# Nanobody mutations against ribosomal protein uS15

The target is bacterial small ribosomal subunit protein uS15: MVMTAAQKSQVIEEHKKHEGDTGSPEVQVALLTARIEYLTGHFKTHTKDYHSRTGLLKLVGQRRKLLNYLKKVDVQRYRDLIAKLGIRK

The starting binder is a 117-residue nanobody (VHH): EVQLVESGGGLVQTGGSLRLSCTASGSISSFIVMGWYRQVPGTQYELVAGISSRGSIFYEDSVKGRFTISRDNAKNTLYLQMNSLKPEDTGMYYCAGLLRKSTRISWGQGTQVTVSS

Folding the sequences together gives this model.
């Protein structure tokens, strides 16, 4: 894992729906977003690590699935989350 | 911001072929990685094929040997050649790319592929 425990804890605190929540769509999307951002920054400085780029594409697909699920079940939570995280589409 | 537009979808018989195109409004070298995804209604987005800026290629097991991903930097276009199509390949196909200088992901609007038996 390229994220630190402190980074994960901050993301969870900012997005949890209740104390102890580590599994809600908001928390999962936020963690995926942080991982995508971290890996994107990593690849700018470690340009030869191309085998892990398929993993990045899988994270992108996983995030889109969760976003579409959230949009289906609660469009306002979806809109709040994408605005908070700066995600489009 | 780089826009992606898919084309080439359509109705085709089992065993047929289609070539999907994904044309970028800017240079596709701006993406560190690009891929084709498909979605059948009621299912998750499946990464079908991916290609990195340096040419590393990934295929989902169910499409290996039948689909070929490629790109043409001069035309700013990503391709998916789909051969030996099966009804199970039916779905909405999306092109997506992750920009080198940002965390933004560009998604196309999708192109429908329908494979009849």
């Amino acid at each position: 894992m390229v994220m630190t425990a402190a980074q994960k804890s901050q993301v969870i605190e900012e997005h949890k729906k209740h104390e102890g929540d580590t599994g809600s769509p908001e928390v999962q999307v936020a963690l995926l977003t942080a991982r995508i951002e971290y890996l994107t920054g990593h690849f700018k400085t470690h340009t030869k690590d191309y085998h892990s780029r398929t993993g990045l594409l899988k994270l992108v697909g996983q995030r889109r699935k969760l976003l579409n699920y959230l949009k289906k079940v609660d469009v306002q939570r979806y809109r709040d989350l994408i605005a908070k995280l700066g995600i489009r589409k | 911001e780089v826009q992606l537009v898919e084309s080439g979808g359509g109705l085709v018989q089992t065993g047929g072929s289609l070539r999907l195109s994904c044309t970028a409004s800017g240079s596709i070298s701006s993406f560190i990685v690009m891929g084709w995804y498909r979605q059948v209604p009621g299912t998750q987005y499946e990464l079908v094929a991916g290609i990195s800026s340096r040419g590393s290629i990934f295929y989902e097991d169910s499409v290996k040997g039948r689909f070929t991903i490629s790109r043409d930097n001069a035309k700013n276009t990503l391709y998916l050649q789909m051969n030996s199509l099966k009804p199970e390949d039916t779905g909405m196909y999306y092109c997506a790319g992750l920009l080198r200088k940002s965390t933004r992901i560009s998604w196309g609007q999708g192109t429908q592929v329908t494979v009849s038996s």

The site lies along the target's helical stretch from about Thr40 to Asn68, together with the loop at Gly86 to Arg88. Residues are numbered sequentially along each chain, with no antibody numbering scheme. Every structure here is generated by a model, and every effect on binding is predicted from those structures rather than measured. Each variant is made from, and compared with, the best design so far, called the template. The first template is the starting nanobody, which the model cannot place on the target with confidence.

1. Are S102E and I105L, both in CDR3, likely to make the binder stickier toward the target? No, it is predicted to be less sticky. The pair adds a negative charge and reshapes a hydrophobic side chain. Neither the template nor the variant has a dependable position on the target, so contacts cannot explain the decline, and neither mutation can be blamed alone. Both are dropped.

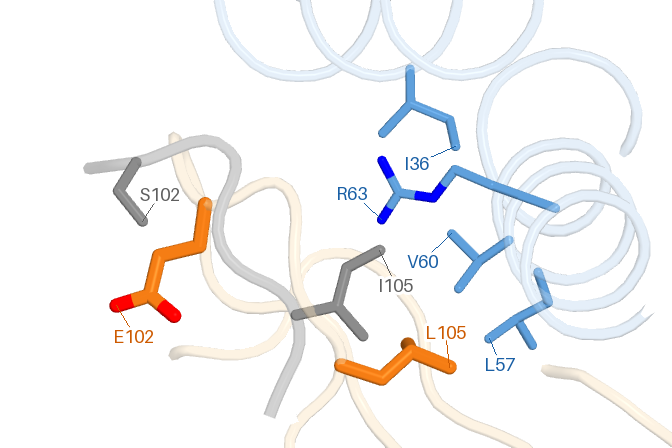
Binder mutations S102E and I105L beside target Ile36, Leu57, Val60 and Arg63, with old side chains in gray, new ones in orange and target residues in blue. Dashes in these pictures mark polar contacts in a single prediction; the discussion ignores those that don't recur across predictions.

2. Is S102D, in CDR3, a predicted gain, loss or wash? A wash. Aspartate puts a negative charge on a shorter side chain than glutamate does, and the binder's placement remains uncertain, so no partner for that charge can be identified. The template keeps Ser102.

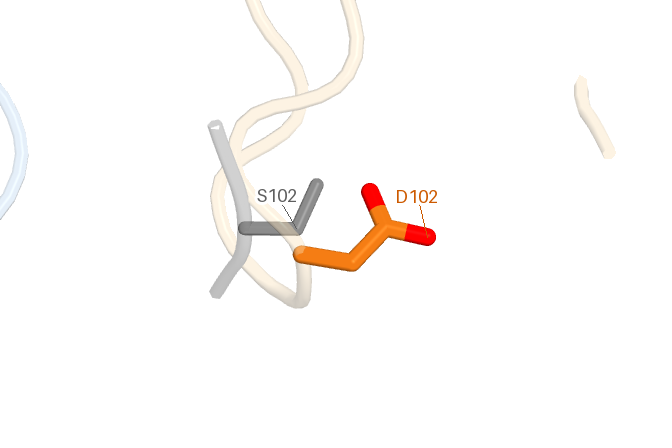
Binder mutation S102D, with no target residue near enough to be drawn.

3. Does predicted binding survive T103N, in CDR3, intact? Yes, and it improves. With Thr103 there is no reliable model of the complex, whereas the binder's Asn103 rests against target Thr40 and hydrogen-bonds to target Lys44. Asparagine carries its polar group farther from the backbone than threonine does, which may let it reach the lysine and help settle the loop. T103N enters the template.

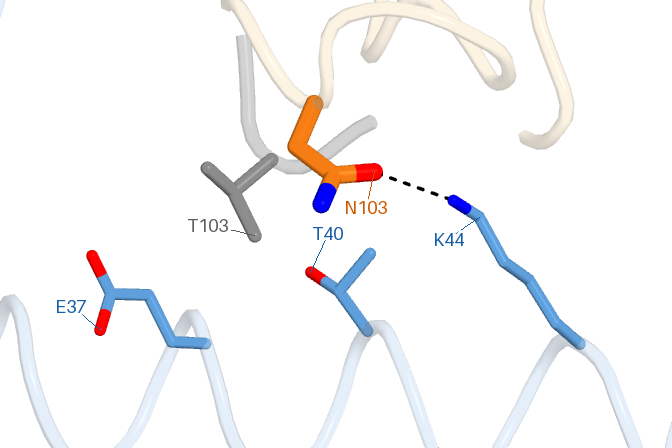
Binder mutation T103N with target Glu37, Thr40 and Lys44.

4. Does R104Q, in CDR3, improve or worsen binding to the target? It is predicted to improve it. The binder's Arg104 lies against target Arg88, bringing like charges together. Gln104 still touches Arg88, also meets target Ile87, and hydrogen-bonds to the backbone of target Gly86 and Arg88. The binder's Glu1 comes into contact with Arg88 as well. The likely benefit is that a neutral amide removes the repulsion while pairing with the loop's backbone. R104Q is carried forward.

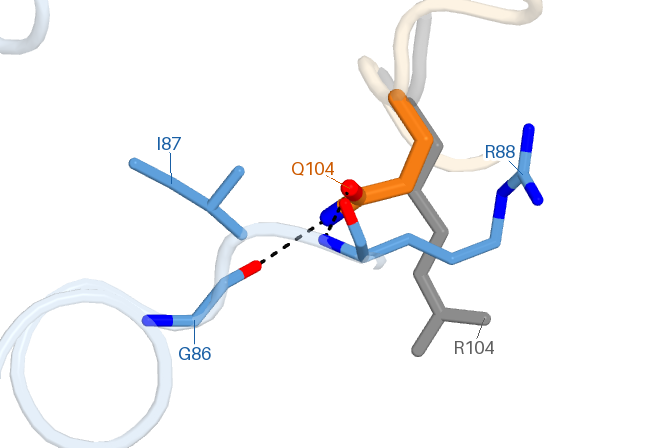
Binder mutation R104Q with target Gly86, Ile87 and Arg88.

5. Does R100T, in CDR3, improve binding, or is it a liability? It is a predicted liability. Binder residue 100 hydrogen-bonds to target Lys44 through its backbone, and threonine keeps that bond, so the contacts do not explain the loss. A short, branched side chain may suit the loop's shape less well, but that is conjecture. Arg100 stays.

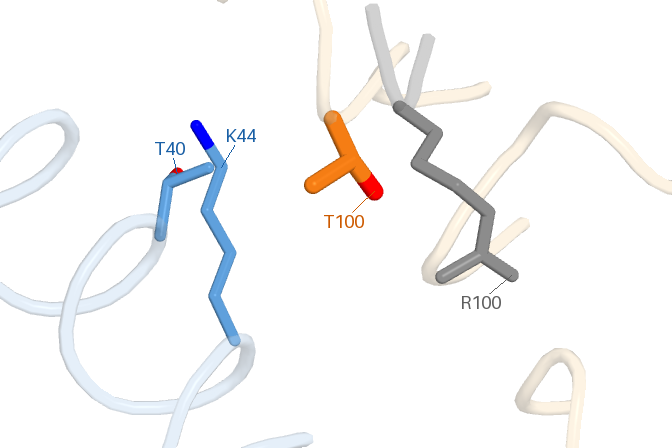
Binder mutation R100T with target Thr40 and Lys44.

6. Does R54F, in CDR2, compromise recognition of the target? No, predicted recognition is about the same. The binder's Arg54 only grazes target Thr47 and Arg53, while Phe54 lies against target Phe43 and Thr47. Elsewhere, binder Ser52 meets Phe43, the backbone of binder Ser56 bonds to Arg53, and binder Glu1 leaves target Arg88. The added contact brings no clear benefit, which suggests that position 54 is peripheral. The template is unchanged.

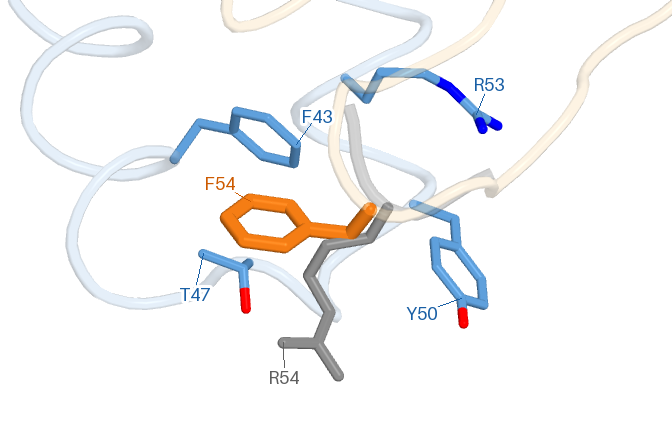
Binder mutation R54F with target Phe43, Thr47, Tyr50 and Arg53.

7. Is S56N, in CDR2, likely to make the binder stickier? No, predicted binding is essentially unchanged. Serine and asparagine at this binder position both sit against target Tyr50. The amide finds no new partner, so one small polar residue apparently serves as well as the other. Ser56 remains in the template.

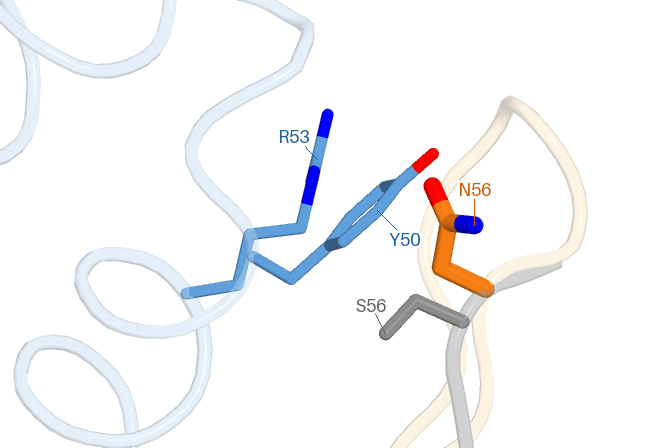
Binder mutation S56N with target Tyr50 and Arg53.

8. Is N103Y, in CDR3, a gain, a loss or a wash? It is a large predicted loss. The binder's Asn103 touches target Thr40 and hydrogen-bonds to target Lys44, but with tyrosine the model can no longer place the binder confidently. A plausible reading is that the bulky ring cannot fit where the amide sits or reproduce its bond. Asn103 is retained.

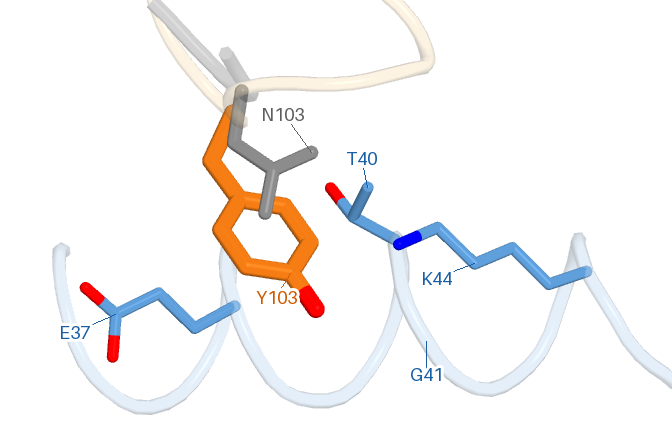
Binder mutation N103Y with target Glu37, Thr40, Gly41 and Lys44.

9. Does predicted binding survive V33L in CDR1 together with R54K in CDR2? Yes, and it improves. The binder's Val33 touches target Arg53 and Leu57, and the longer Leu33 keeps these while reaching target Phe43 and Leu56. Meanwhile, the binder's Arg54, which brushes target Thr47 and Arg53, becomes a lysine with no lasting contact. Fuller coverage of a hydrophobic patch is an attractive explanation, but neither mutation is tested alone, so the credit belongs to the pair. Both join the template.

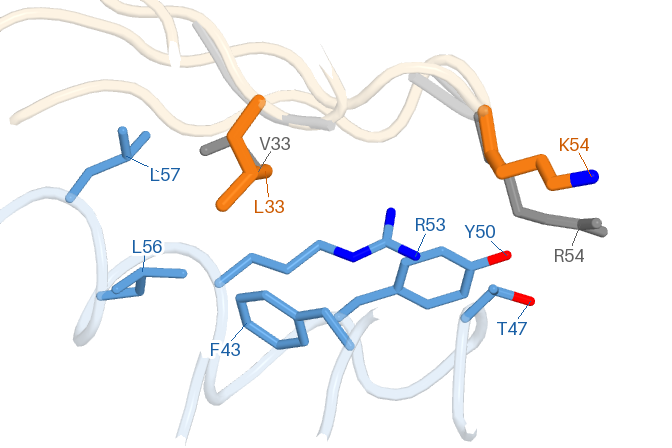
Binder mutations V33L and R54K with target Phe43, Thr47, Tyr50, Arg53, Leu56 and Leu57.

10. Does L98W, in CDR3, improve or worsen predicted binding? It worsens it greatly. The binder's Leu98 touches target Thr40, and tryptophan extends that contact to target Ile36, Leu56 and Val60. However, binder Gln44 loses target Lys65, binder Leu47 loses target Lys58, and binder Asn103 loses Thr40. The large ring seems to act as a wedge, gaining local contact while displacing other parts of the interface. The template keeps Leu98.

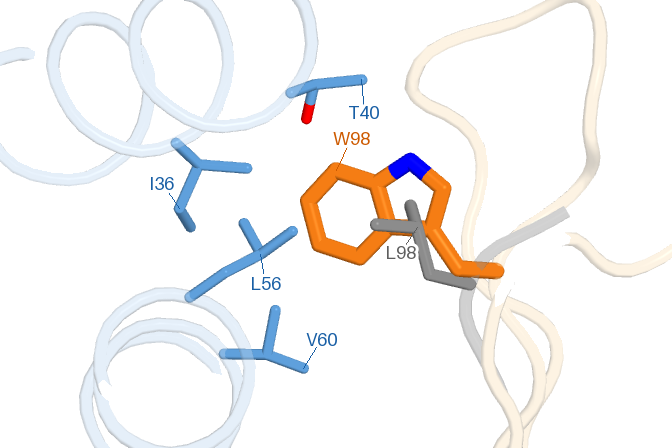
Binder mutation L98W with target Ile36, Thr40, Leu56 and Val60.

11. Is K54Q, in CDR2, a help to binding or a liability? Neither; it is predicted to be neutral. The binder's Lys54 has no persistent partner, whereas Gln54 touches target Thr47 and hydrogen-bonds to it. An exposed hydrogen bond may gain little because it replaces bonds to water. As with phenylalanine, extra contact from this position makes little difference, and Lys54 stays.

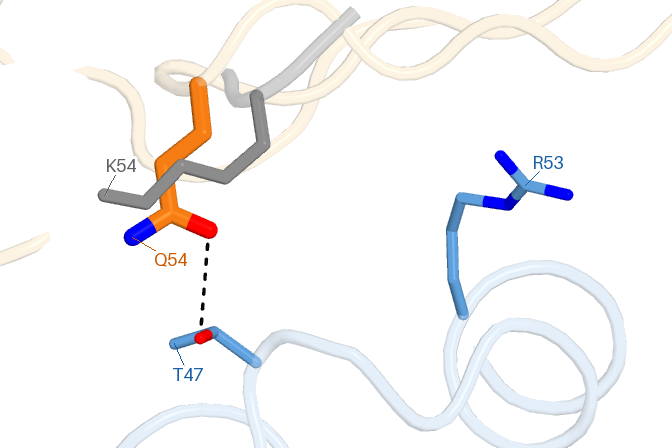
Binder mutation K54Q with target Thr47 and Arg53.

12. Does S102W, in CDR3, compromise recognition of the target? Yes, predicted recognition suffers. The binder's Ser102 makes no consistent contact, while Trp102 lies against target Thr33, Glu37 and Thr40. Its neighbor Asn103 gives up target Thr40 and Lys44, instead touching target Gly86 and bonding to its backbone, and binder Gln104 loses its own bond to Gly86. The ring appears to rearrange CDR3 at the expense of better interactions. S102W is discarded.

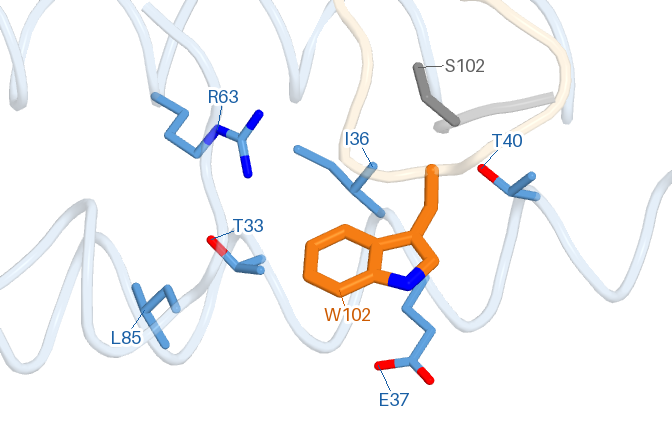
Binder mutation S102W, with the old binder laid onto the new pose, beside target Thr33, Ile36, Glu37, Thr40, Arg63 and Leu85.

13. Are M34K in CDR1 and L98I in CDR3 likely to make the binder stickier? No, predicted binding stays about level. Binder residue 34 only skims target Leu57, whether it is methionine or lysine. At binder position 98, isoleucine touches target Leu56 where leucine touches target Thr40. A side chain of leucine's size seems to fit here without the disruption tryptophan causes, although the paired mutations could mask opposing effects. Neither is kept.

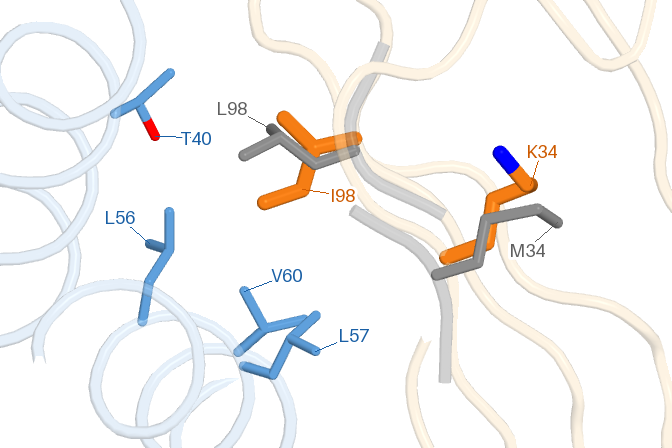
Binder mutations M34K and L98I with target Thr40, Leu56, Leu57 and Val60.

14. Does S56P, in CDR2, come out as a gain, a loss or a wash? A predicted gain. In the current template, the binder's Ser56 lies against target Tyr50 and hydrogen-bonds to target Arg53. Pro56 keeps the Tyr50 contact and bonds to Arg53 through its backbone carbonyl. Since the partners are the same, the benefit may come from proline stiffening the loop and offering a nonpolar ring to the tyrosine, neither of which asparagine does. S56P becomes part of the template.

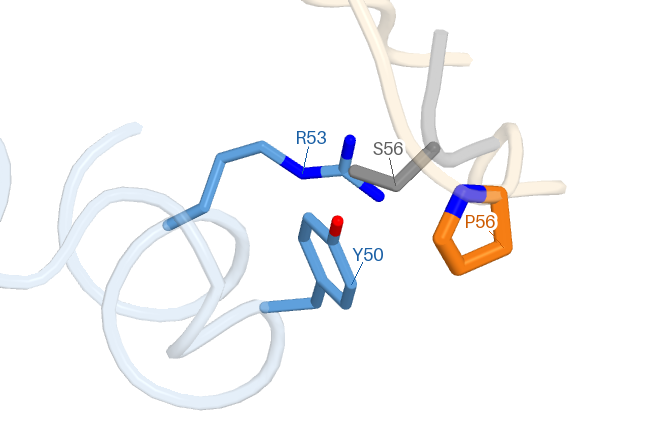
Binder mutation S56P with target Tyr50 and Arg53.

15. Does predicted binding survive S52K, in CDR2, intact? No, it weakens. The binder's Ser52 hydrogen-bonds to target Arg53, whereas Lys52 merely lies against it, and binder Pro56 loses both Tyr50 and Arg53. New contacts from binder Ile32, Ile57 and Phe58, to target Phe43, Arg53 and Lys58 respectively, do not compensate. A long, positive side chain beside the arginine probably pushes the loop out of position. Ser52 is kept.

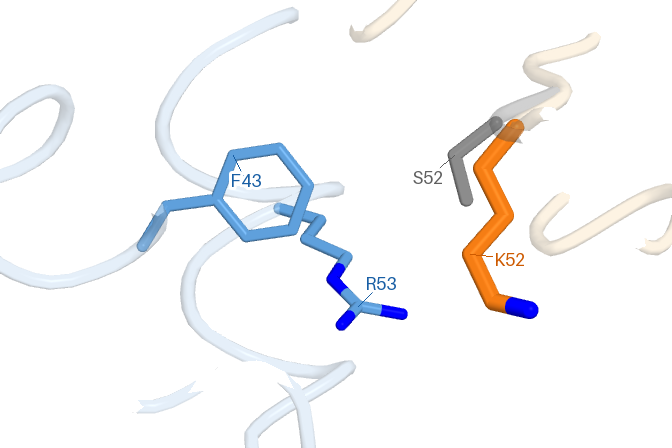
Binder mutation S52K with target Phe43 and Arg53.

16. Does N103E, in CDR3, improve or worsen binding to the target? Neither; it looks neutral in the prediction. Like Asn103, the binder's Glu103 touches target Thr40, and it lies against target Lys44 with a salt bridge in place of the hydrogen bond. The cost of partly removing a charge from water may cancel the extra attraction. Either residue can evidently partner the lysine, and the template keeps asparagine.

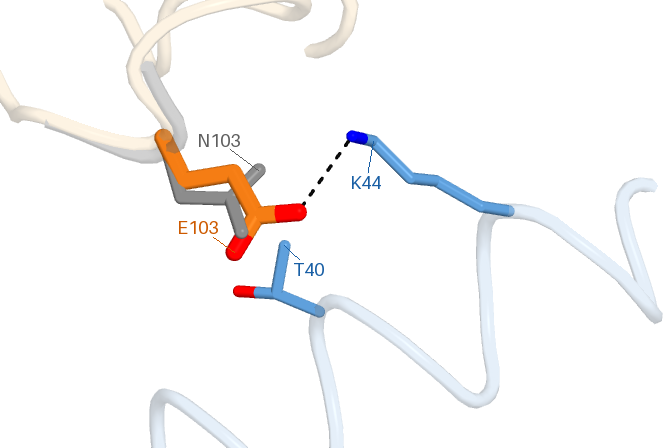
Binder mutation N103E with target Thr40 and Lys44.

The best design overall is variant 14, which carries V33L, R54K, S56P, T103N and R104Q. It is predicted to bind far better than the starting nanobody, and its interface is modelled with confidence.

Its sequence is: EVQLVESGGGLVQTGGSLRLSCTASGSISSFILMGWYRQVPGTQYELVAGISSKGPIFYEDSVKGRFTISRDNAKNTLYLQMNSLKPEDTGMYYCAGLLRKSNQISWGQGTQVTVSS

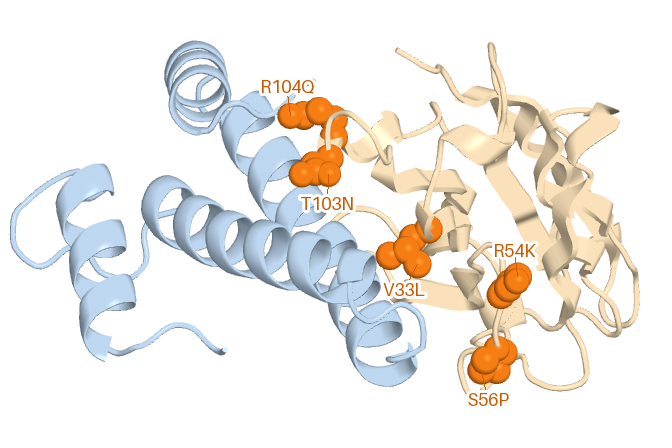
The whole final complex, with the target in pale blue, the binder in pale orange and the side chains that differ from the start as orange spheres.

On this target, the predictions favor a binder that covers the hydrophobic helical surface with well-fitted side chains. The binder's Leu33 spans target Phe43, Arg53, Leu56 and Leu57, its Leu98 meets target Thr40, and its Ile105 meets target Val60. The framework also takes part, although no variant tests it: binder Tyr37, Gln44, Tyr45, Leu47 and Trp107 line the target helix from Leu57 to Asn68.

Around that surface, the predictions favor hydrogen-bond partners for the target's basic residues. Binder position 103 does best with asparagine or glutamate facing target Lys44, and position 104 with a neutral amide that can bond to the backbone of the target's Gly86 to Arg88 loop. In CDR2, serine at 52 and proline at 56 suit target Arg53 and Tyr50. Arginine is preferred over threonine at binder position 100 for reasons the contacts leave open, while position 54 tolerates varied chemistry.

The predictions disfavor positive side chains placed against target Arg53 or Arg88, and large aromatic rings at binder positions 98, 102 and 103. Added contact appears to be worthwhile only when the rest of the interface stays in place.